# Changing a nanobody against an HMA domain-containing protein

Target, an HMA domain-containing protein from Haematospirillum: MAELTIKISGMTCSGCARTVEKAVMGIPGVTSARVDLSRQEVTLEAQETLQLSTVQKAVEQAGFDIRAD

Starting nanobody, numbered sequentially along the chain: QVQLVESGGGLVQAGGSLRLSCTASGYSGHFDSMAWYRQAPGKERELVAAISDGGRTDYADSVKGRFTISRDNTKNTVSLQMDSLKPEDTAVYYCNASRYHREYGILIKFWGQGTQVTVSS

A model of the two together, with the target as the first chain:
Amino acid sequence: MAELTIKISGMTCSGCARTVEKAVMGIPGVTSARVDLSRQEVTLEAQETLQLSTVQKAVEQAGFDIRAD
Amino acid sequence: QVQLVESGGGLVQAGGSLRLSCTASGYSGHFDSMAWYRQAPGKERELVAAISDGGRTDYADSVKGRFTISRDNTKNTVSLQMDSLKPEDTAVYYCNASRYHREYGILIKFWGQGTQVTVSS
């Protein structure tokens, strides 16, 4: 299992957090997700076969941008 | 594919020493950081020591001067030399390695299954 942490622009409210959480939990191979609103981050646990582009697309399709650091 | 395998745990008397080793297999790339965490029963997992790809180290206050972390980047191996062991060091020790994928903006962490260290008084 791998743990992925993603910084997300514009995730500033609990409704946004729920939307992101639902989006990433819908990805095959994701087993859990947690959101840290103060850091604008989502952390998920997933099978190691999960493609990073799939995660990126799911977040973007939910209406959010990933903030590169 | 990526597997972190810990070794070197066991039972030891207080004042004794152990050396933990962890090798990441199935990974051809570079880890930005490797680390050891531990978790005692009923407690949260805590950082013990970390080492960057440049060799910068960080230690929990409780282990400074007693534990030494090192890594071999060519073998993706991290080691923890544990000297002057105390009963309070009893825990499951977990290997950790991380990589940041800039093209996706994703930080990935990999965890080992853990190795038990038991220090008897």
């Amino acid at each position: 299992m791998a743990e992925l942490t993603i910084k997300i622009s514009g995730m500033t409210c609990s409704g946004c957090a729920r939307t992101v959480e639902k989006a990433v939990m819908g990805i095959p191979g994701v087993t859990s997700a947690r959101v840290d609103l103060s850091r604008q981050e989502v952390t998920l646990e997933a099978q190691e076969t999960l493609q990073l582009s799939t995660v990126q697309k799911a977040v973007e399709q939910a209406g959010f941008d990933i903030r590169a650091d | 594919q990526v597997q972190l395998v810990e070794s070197g745990g066991g039972l030891v008397q207080a004042g004794g020493s152990l050396r933990l080793s962890c090798t990441a297999s199935g990974y051809s790339g570079h880890f930005d950081s490797m680390a050891w965490y531990r978790q005692a029963p009923g407690k949260e997992r805590e950082l013990v020591a970390a080492i960057s790809d440049g060799g910068r180290t960080d230690y929990a206050d409780s282990v400074k001067g007693r534990f030494t972390i090192s890594r071999d980047n060519t073998k993706n191996t991290v080691s923890l030399q544990m000297d002057s062991l105390k009963p309070e060091d009893t825990a499951v020790y977990y290997c950790n390695a991380s990589r940041y994928h800039r093209e996706y903006g994703i930080l990935i962490k990999f965890w080992g299954q853990g190795t038990q260290v038991t220090v008897s008084s």

All structures and binding outcomes here are computed predictions, not measurements.

## Ile106 to Phe, Leu107 to Met

In the computational model, do these changes in the binder's CDR3 loop tighten or loosen the complex?

Result: They loosen the modelled complex, so the starting design remains the parent. There, Ile106 nestles against the target's Leu4, Ile6, Leu52 and Val55, while Leu107 rests on target Thr5 and hydrogen-bonds with it backbone to backbone. Phenylalanine may be too bulky for that hydrophobic patch, but the design has no reliable pose to confirm this.

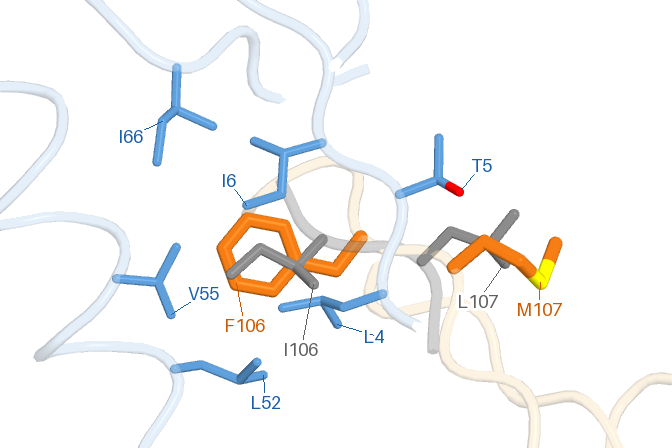
Ile106 to Phe and Leu107 to Met, with old side chains gray, new ones orange, and target residues including Leu4, Thr5 and Leu52 blue. The close-ups each come from a single predicted structure, whose polar contacts are dashed; the text follows the consensus of the predictions, so the two can differ.

## Tyr100 to Asn, Leu107 to Glu

Briefly: this pair of changes and predicted binding?

Result: It impairs predicted binding. The parent's Tyr100, also in CDR3, lies against target Asp69 and hydrogen-bonds to its backbone. The new contacts are uncertain, but asparagine may fall short of Asp69, and glutamate may be repelled by it.

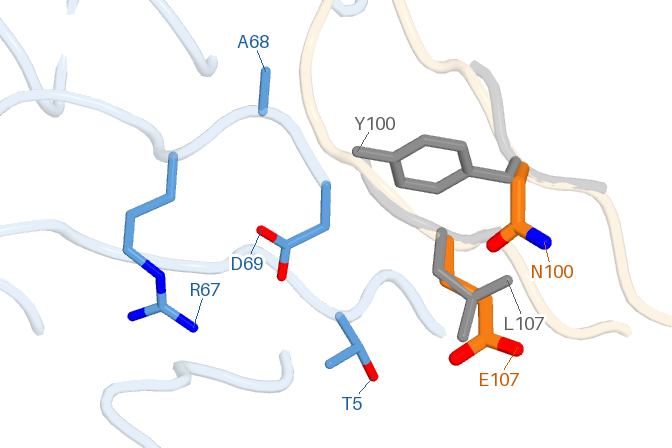
Leu107 to Glu and Tyr100 to Asn, with target Thr5 and Asp69.

## Tyr100 to Asn, Tyr104 to Arg, Leu107 to Trp

Do these changes leave predicted binding unchanged?

Result: No, predicted binding goes down. In the parent's CDR3, Tyr104 covers Leu52, Ser53 and Gln56 on a target helix. Losing both tyrosine rings plausibly costs packing surface, though this design cannot be placed with confidence.

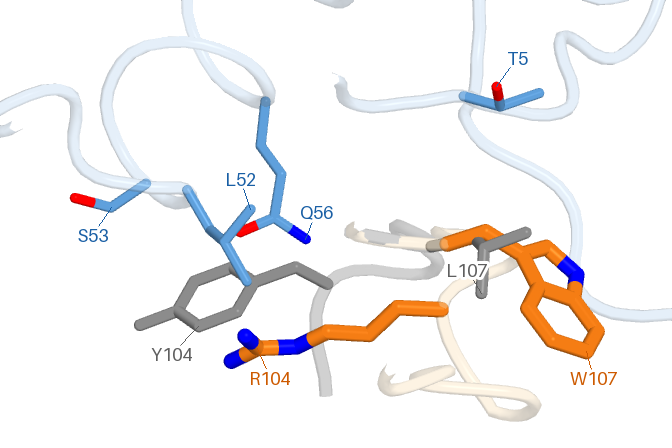
Tyr104 to Arg and Leu107 to Trp, with target Thr5, Leu52, Ser53 and Gln56.

## Tyr100 to Gln, His101 to Ser, Lys109 to Tyr

Does this combination tighten or loosen the modelled complex?

Result: It loosens the modelled complex. The parent's His101 touches target Leu52, and its Lys109 lies along target Glu3, sharing a backbone hydrogen bond. Serine offers less surface, and tyrosine removes a positive charge beside an acid. Without a dependable pose, neither effect can be separated from the loss of Tyr100.

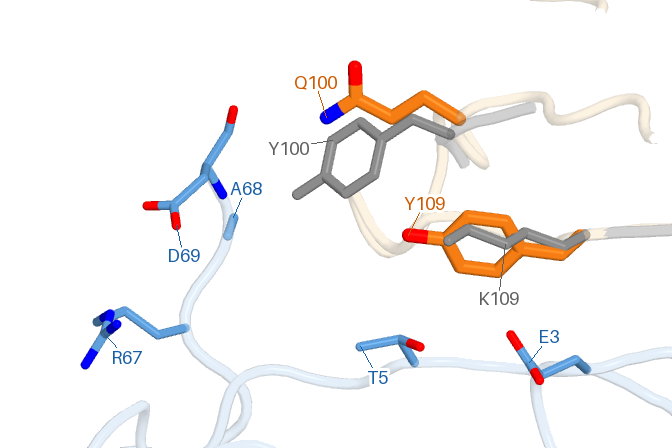
Lys109 to Tyr and Tyr100 to Gln, laid onto the parent's pose, with target Glu3 and Asp69.

## Tyr104 to Leu, Leu107 to Trp

In short, what do these changes do to predicted binding?

Result: They impair predicted binding. Leucine keeps position 104 hydrophobic but lacks the flat ring that lies on the target helix, while tryptophan adds bulk beside target Thr5. Either could be responsible, as the new arrangement is unresolved.

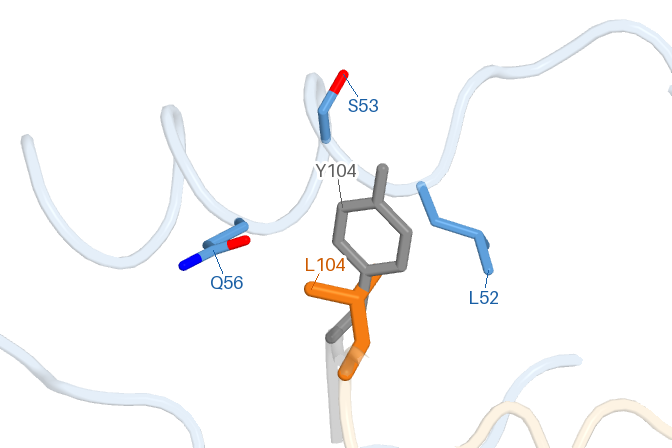
Tyr104 to Leu, with target Leu52, Ser53 and Gln56.

## His101 to Asp, Leu107 to Arg

Does this pair leave computed binding unchanged?

Result: No, computed binding goes up, and this design becomes the parent. Asp101 touches target Leu52 as histidine does. Arg107 keeps the backbone bond to target Thr5 but gives up leucine's packing there. Its charge may suit the acidic target surface nearby, though the contacts do not clearly explain the gain.

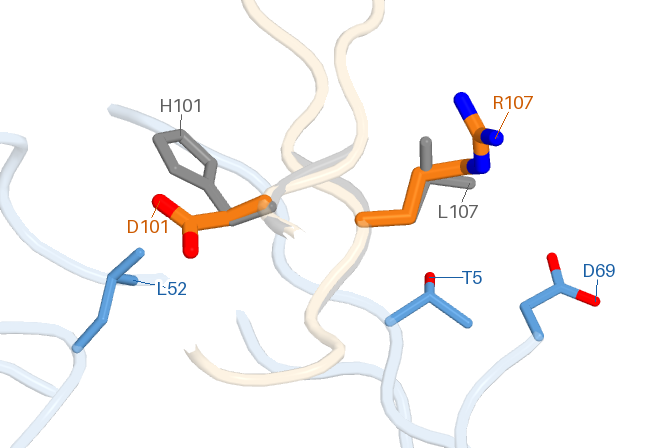
Leu107 to Arg and His101 to Asp, with target Thr5, Leu52 and Asp69.

## Tyr100 to Ser, Ile108 to Leu

In the model, do these changes tighten or loosen the complex?

Result: They loosen the modelled complex greatly. The parent's Ile108 sits against target Leu4 and Leu52, where leucine's different branching might fit less well. Serine is probably too short to replace Tyr100 at target Asp69. No trustworthy pose distinguishes these explanations.

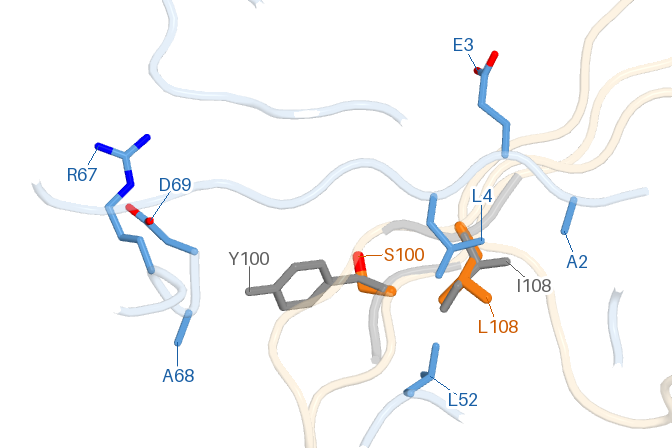
Ile108 to Leu and Tyr100 to Ser, with target Leu4, Leu52 and Asp69.

## Tyr100 to Trp, Asp101 to Ile, Ile106 to Leu

Briefly: this combination and expected binding?

Result: It severely impairs expected binding. Tryptophan lacks tyrosine's hydroxyl for bonding to target Asp69, leucine reshapes the side chain in the target's hydrophobic patch, and isoleucine removes a charge beside target Leu52. The binder's placement is uncertain, so no single change can be blamed.

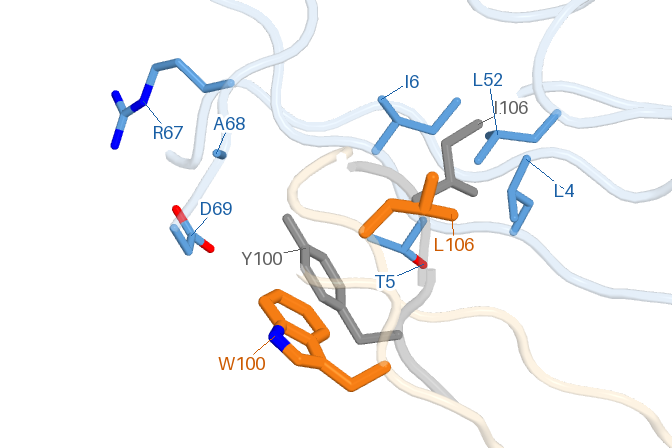
Ile106 to Leu and Tyr100 to Trp, with target Leu4, Ile6, Leu52 and Asp69.

## Arg107 to Leu, Lys109 to His

Does predicted binding stay the same with these changes?

Result: No, predicted binding falls sharply. In the parent, these positions form backbone bonds to Thr5 and Glu3 on a target strand, whereas the new design finds no convincing pose. Because Leu107 supports that pairing in the starting design, His109 is the likelier cause.

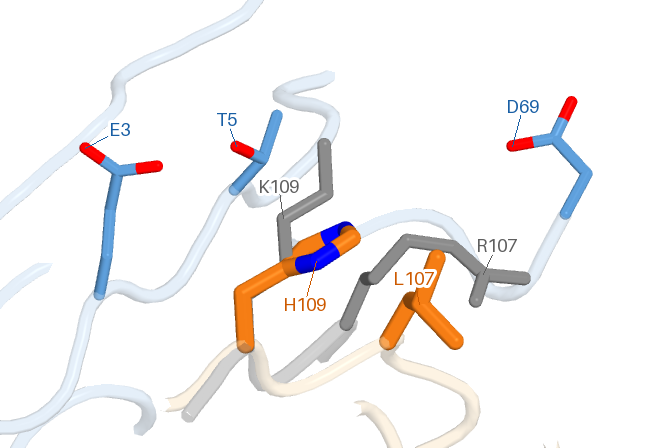
Arg107 to Leu and Lys109 to His, with target Glu3, Thr5 and Asp69.

## Asp101 to Val, Lys109 to Gln

Does this pair tighten or loosen the computed complex?

Result: It tightens the computed complex greatly, and both changes carry forward. Val101 puts a nonpolar group against target Leu52 in place of a charge. Gln109 keeps the backbone bond to target Glu3 and adds a further hydrogen bond to it. Either change may outweigh the contact lost between binder Ile108 and target Leu4.

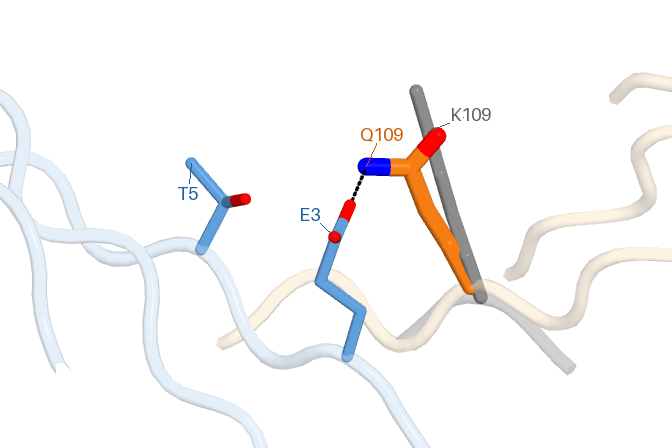
Lys109 to Gln, with target Glu3 and Thr5.

## Tyr100 to Val, Gly105 to Pro

In brief, how do these changes affect predicted binding?

Result: They impair predicted binding badly. The parent's Gly105 only grazes target Thr5, Ile6 and Ile66, but glycine may permit a CDR3 bend that proline forbids. Valine also cannot reproduce Tyr100's hydrogen bond to target Asp69. The new geometry is too uncertain to say which matters.

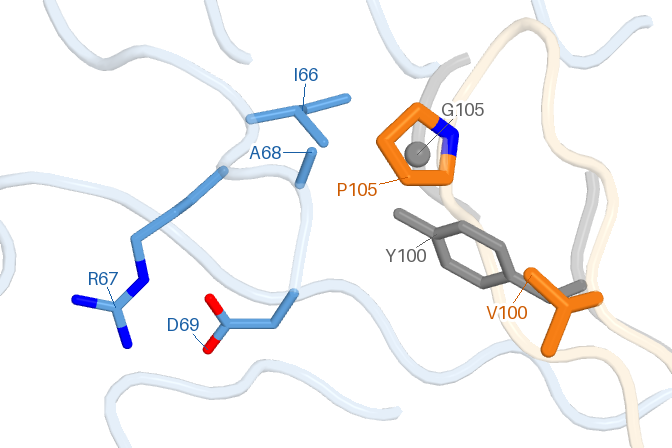
Gly105 to Pro and Tyr100 to Val, with target Ile66 through Asp69.

## Ser33 to Ala, Arg107 to Leu, Ile108 to Val

Does this combination leave modelled binding unchanged?

Result: No, modelled binding goes up, making this design the parent. Leu107 gives up the salt bridge that Arg107 has by now formed with target Asp69, but regains packing on target Thr5 and keeps the backbone bond. Val108 touches target Leu4 as well as Leu52. Better packing along the strand may explain the gain, although Ala33 in CDR1 could act indirectly; like serine, it has no lasting target contact.

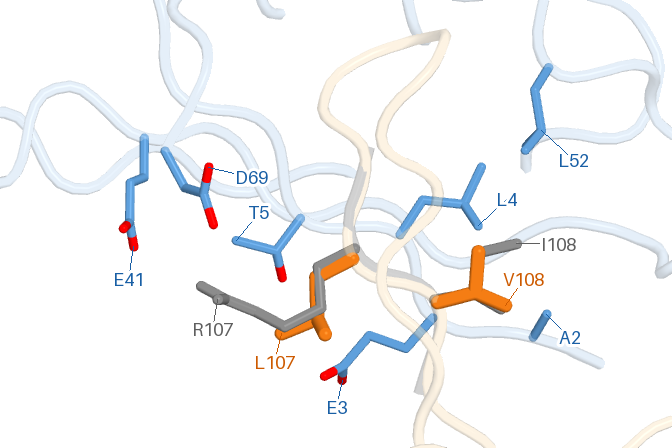
Arg107 to Leu and Ile108 to Val, with target Leu4, Thr5, Leu52 and Asp69.

## Ser28 to Asp, Val101 to Asp, Gln109 to Lys

In the model, do these changes tighten or loosen the complex?

Result: They loosen the modelled complex markedly. Asp101 returns a charge to target Leu52, and Lys109 keeps the backbone bond to target Glu3 but loses glutamine's extra hydrogen bond. The binder's framework Val2 also stops packing against target Glu48. Position 28 in CDR1 makes no stable contact either way, which suggests that the reversals at 101 and 109 account for the drop.

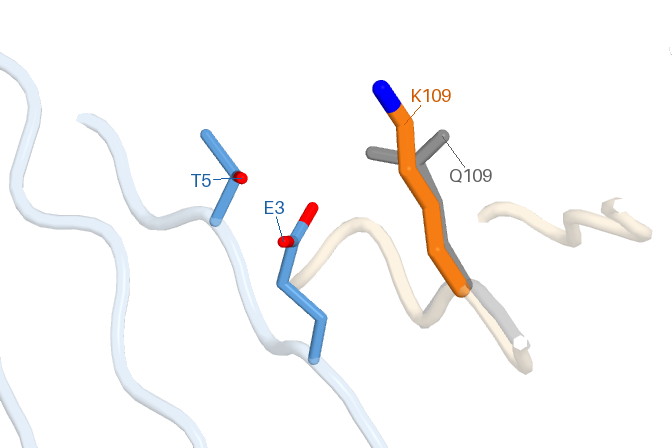
Gln109 to Lys, with target Glu3 and Thr5.

## Tyr104 to Val, Gln109 to His

Briefly: these changes and computed binding?

Result: They strongly impair computed binding. Valine is probably too small to span the target helix as Tyr104 does, and histidine may miss Gln109's hydrogen bond to target Glu3. No reliable pose is available to check either idea.

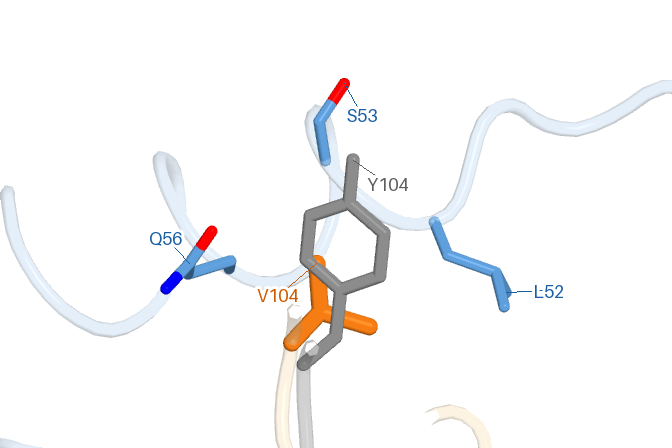
Tyr104 to Val, with target Leu52, Ser53 and Gln56.

## Tyr104 to Trp, Gln109 to Tyr

Does this pair leave predicted binding unchanged?

Result: No, predicted binding drops steeply. Both side chains grow, one at the target helix and one beside target Glu3. Crowding or loss of glutamine's hydrogen bond could be the cause, but the new contacts are undetermined.

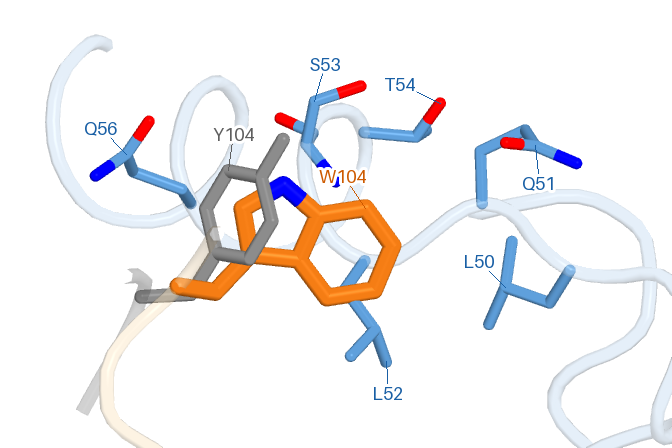
Tyr104 to Trp, laid onto the parent's pose, with target Leu52, Ser53 and Gln56.

## Tyr100 to Ser, Gly105 to Asp

Do these changes tighten or loosen the modelled complex?

Result: They loosen the modelled complex greatly, and the parent stands. Serine removes the ring at target Asp69, while aspartate adds charge near the target's nonpolar Ile6 and Ile66. Both seem unfavorable, although no clear pose emerges.

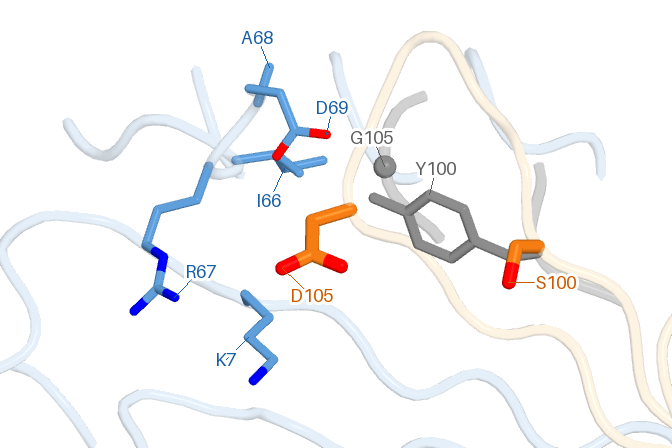
Gly105 to Asp and Tyr100 to Ser, with target Lys7, Ile66 and Asp69.

## What the target wants from a binder

The best design carries Ser33 to Ala, His101 to Val, Ile108 to Val and Lys109 to Gln. It is predicted to bind far better than the start, with a confidently modelled interface.

Final nanobody: QVQLVESGGGLVQAGGSLRLSCTASGYSGHFDAMAWYRQAPGKERELVAAISDGGRTDYADSVKGRFTISRDNTKNTVSLQMDSLKPEDTAVYYCNASRYVREYGILVQFWGQGTQVTVSS

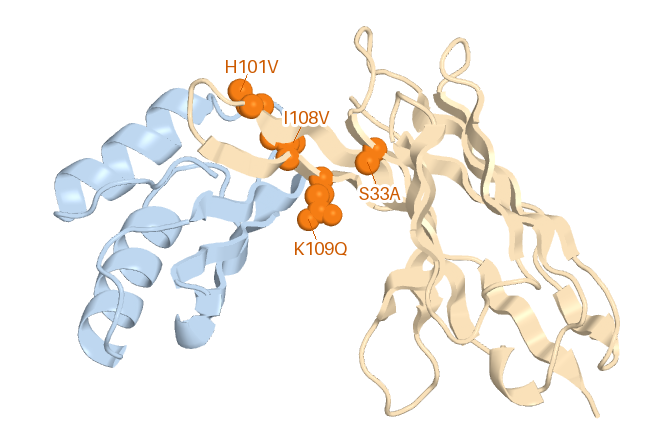
The final complex, with the target pale blue, the binder pale orange, and side chains that differ from the start as orange spheres.

The predictions favor a CDR3 that pairs with the target's strand through backbone bonds from binder positions 107 and 109 to target Thr5 and Glu3. Leucine or arginine can serve at 107, and the best designs have a hydrogen-bonding glutamine at 109. They also favor compact, branched nonpolar residues, Val101, Ile106 and Val108, over the target patch around Leu4 and Leu52.

The binder's Tyr100 holds target Asp69, and its Tyr104 covers the helix. Binder Val2, Phe110 and Trp111 add contacts around target Ala2, Glu3 and Glu48.

The predictions disfavor replacing Tyr100, Tyr104, Gly105 or Ile106, or placing histidine or tyrosine at 109. Every such design fares worse, though each includes other changes, so these individual preferences remain inferences.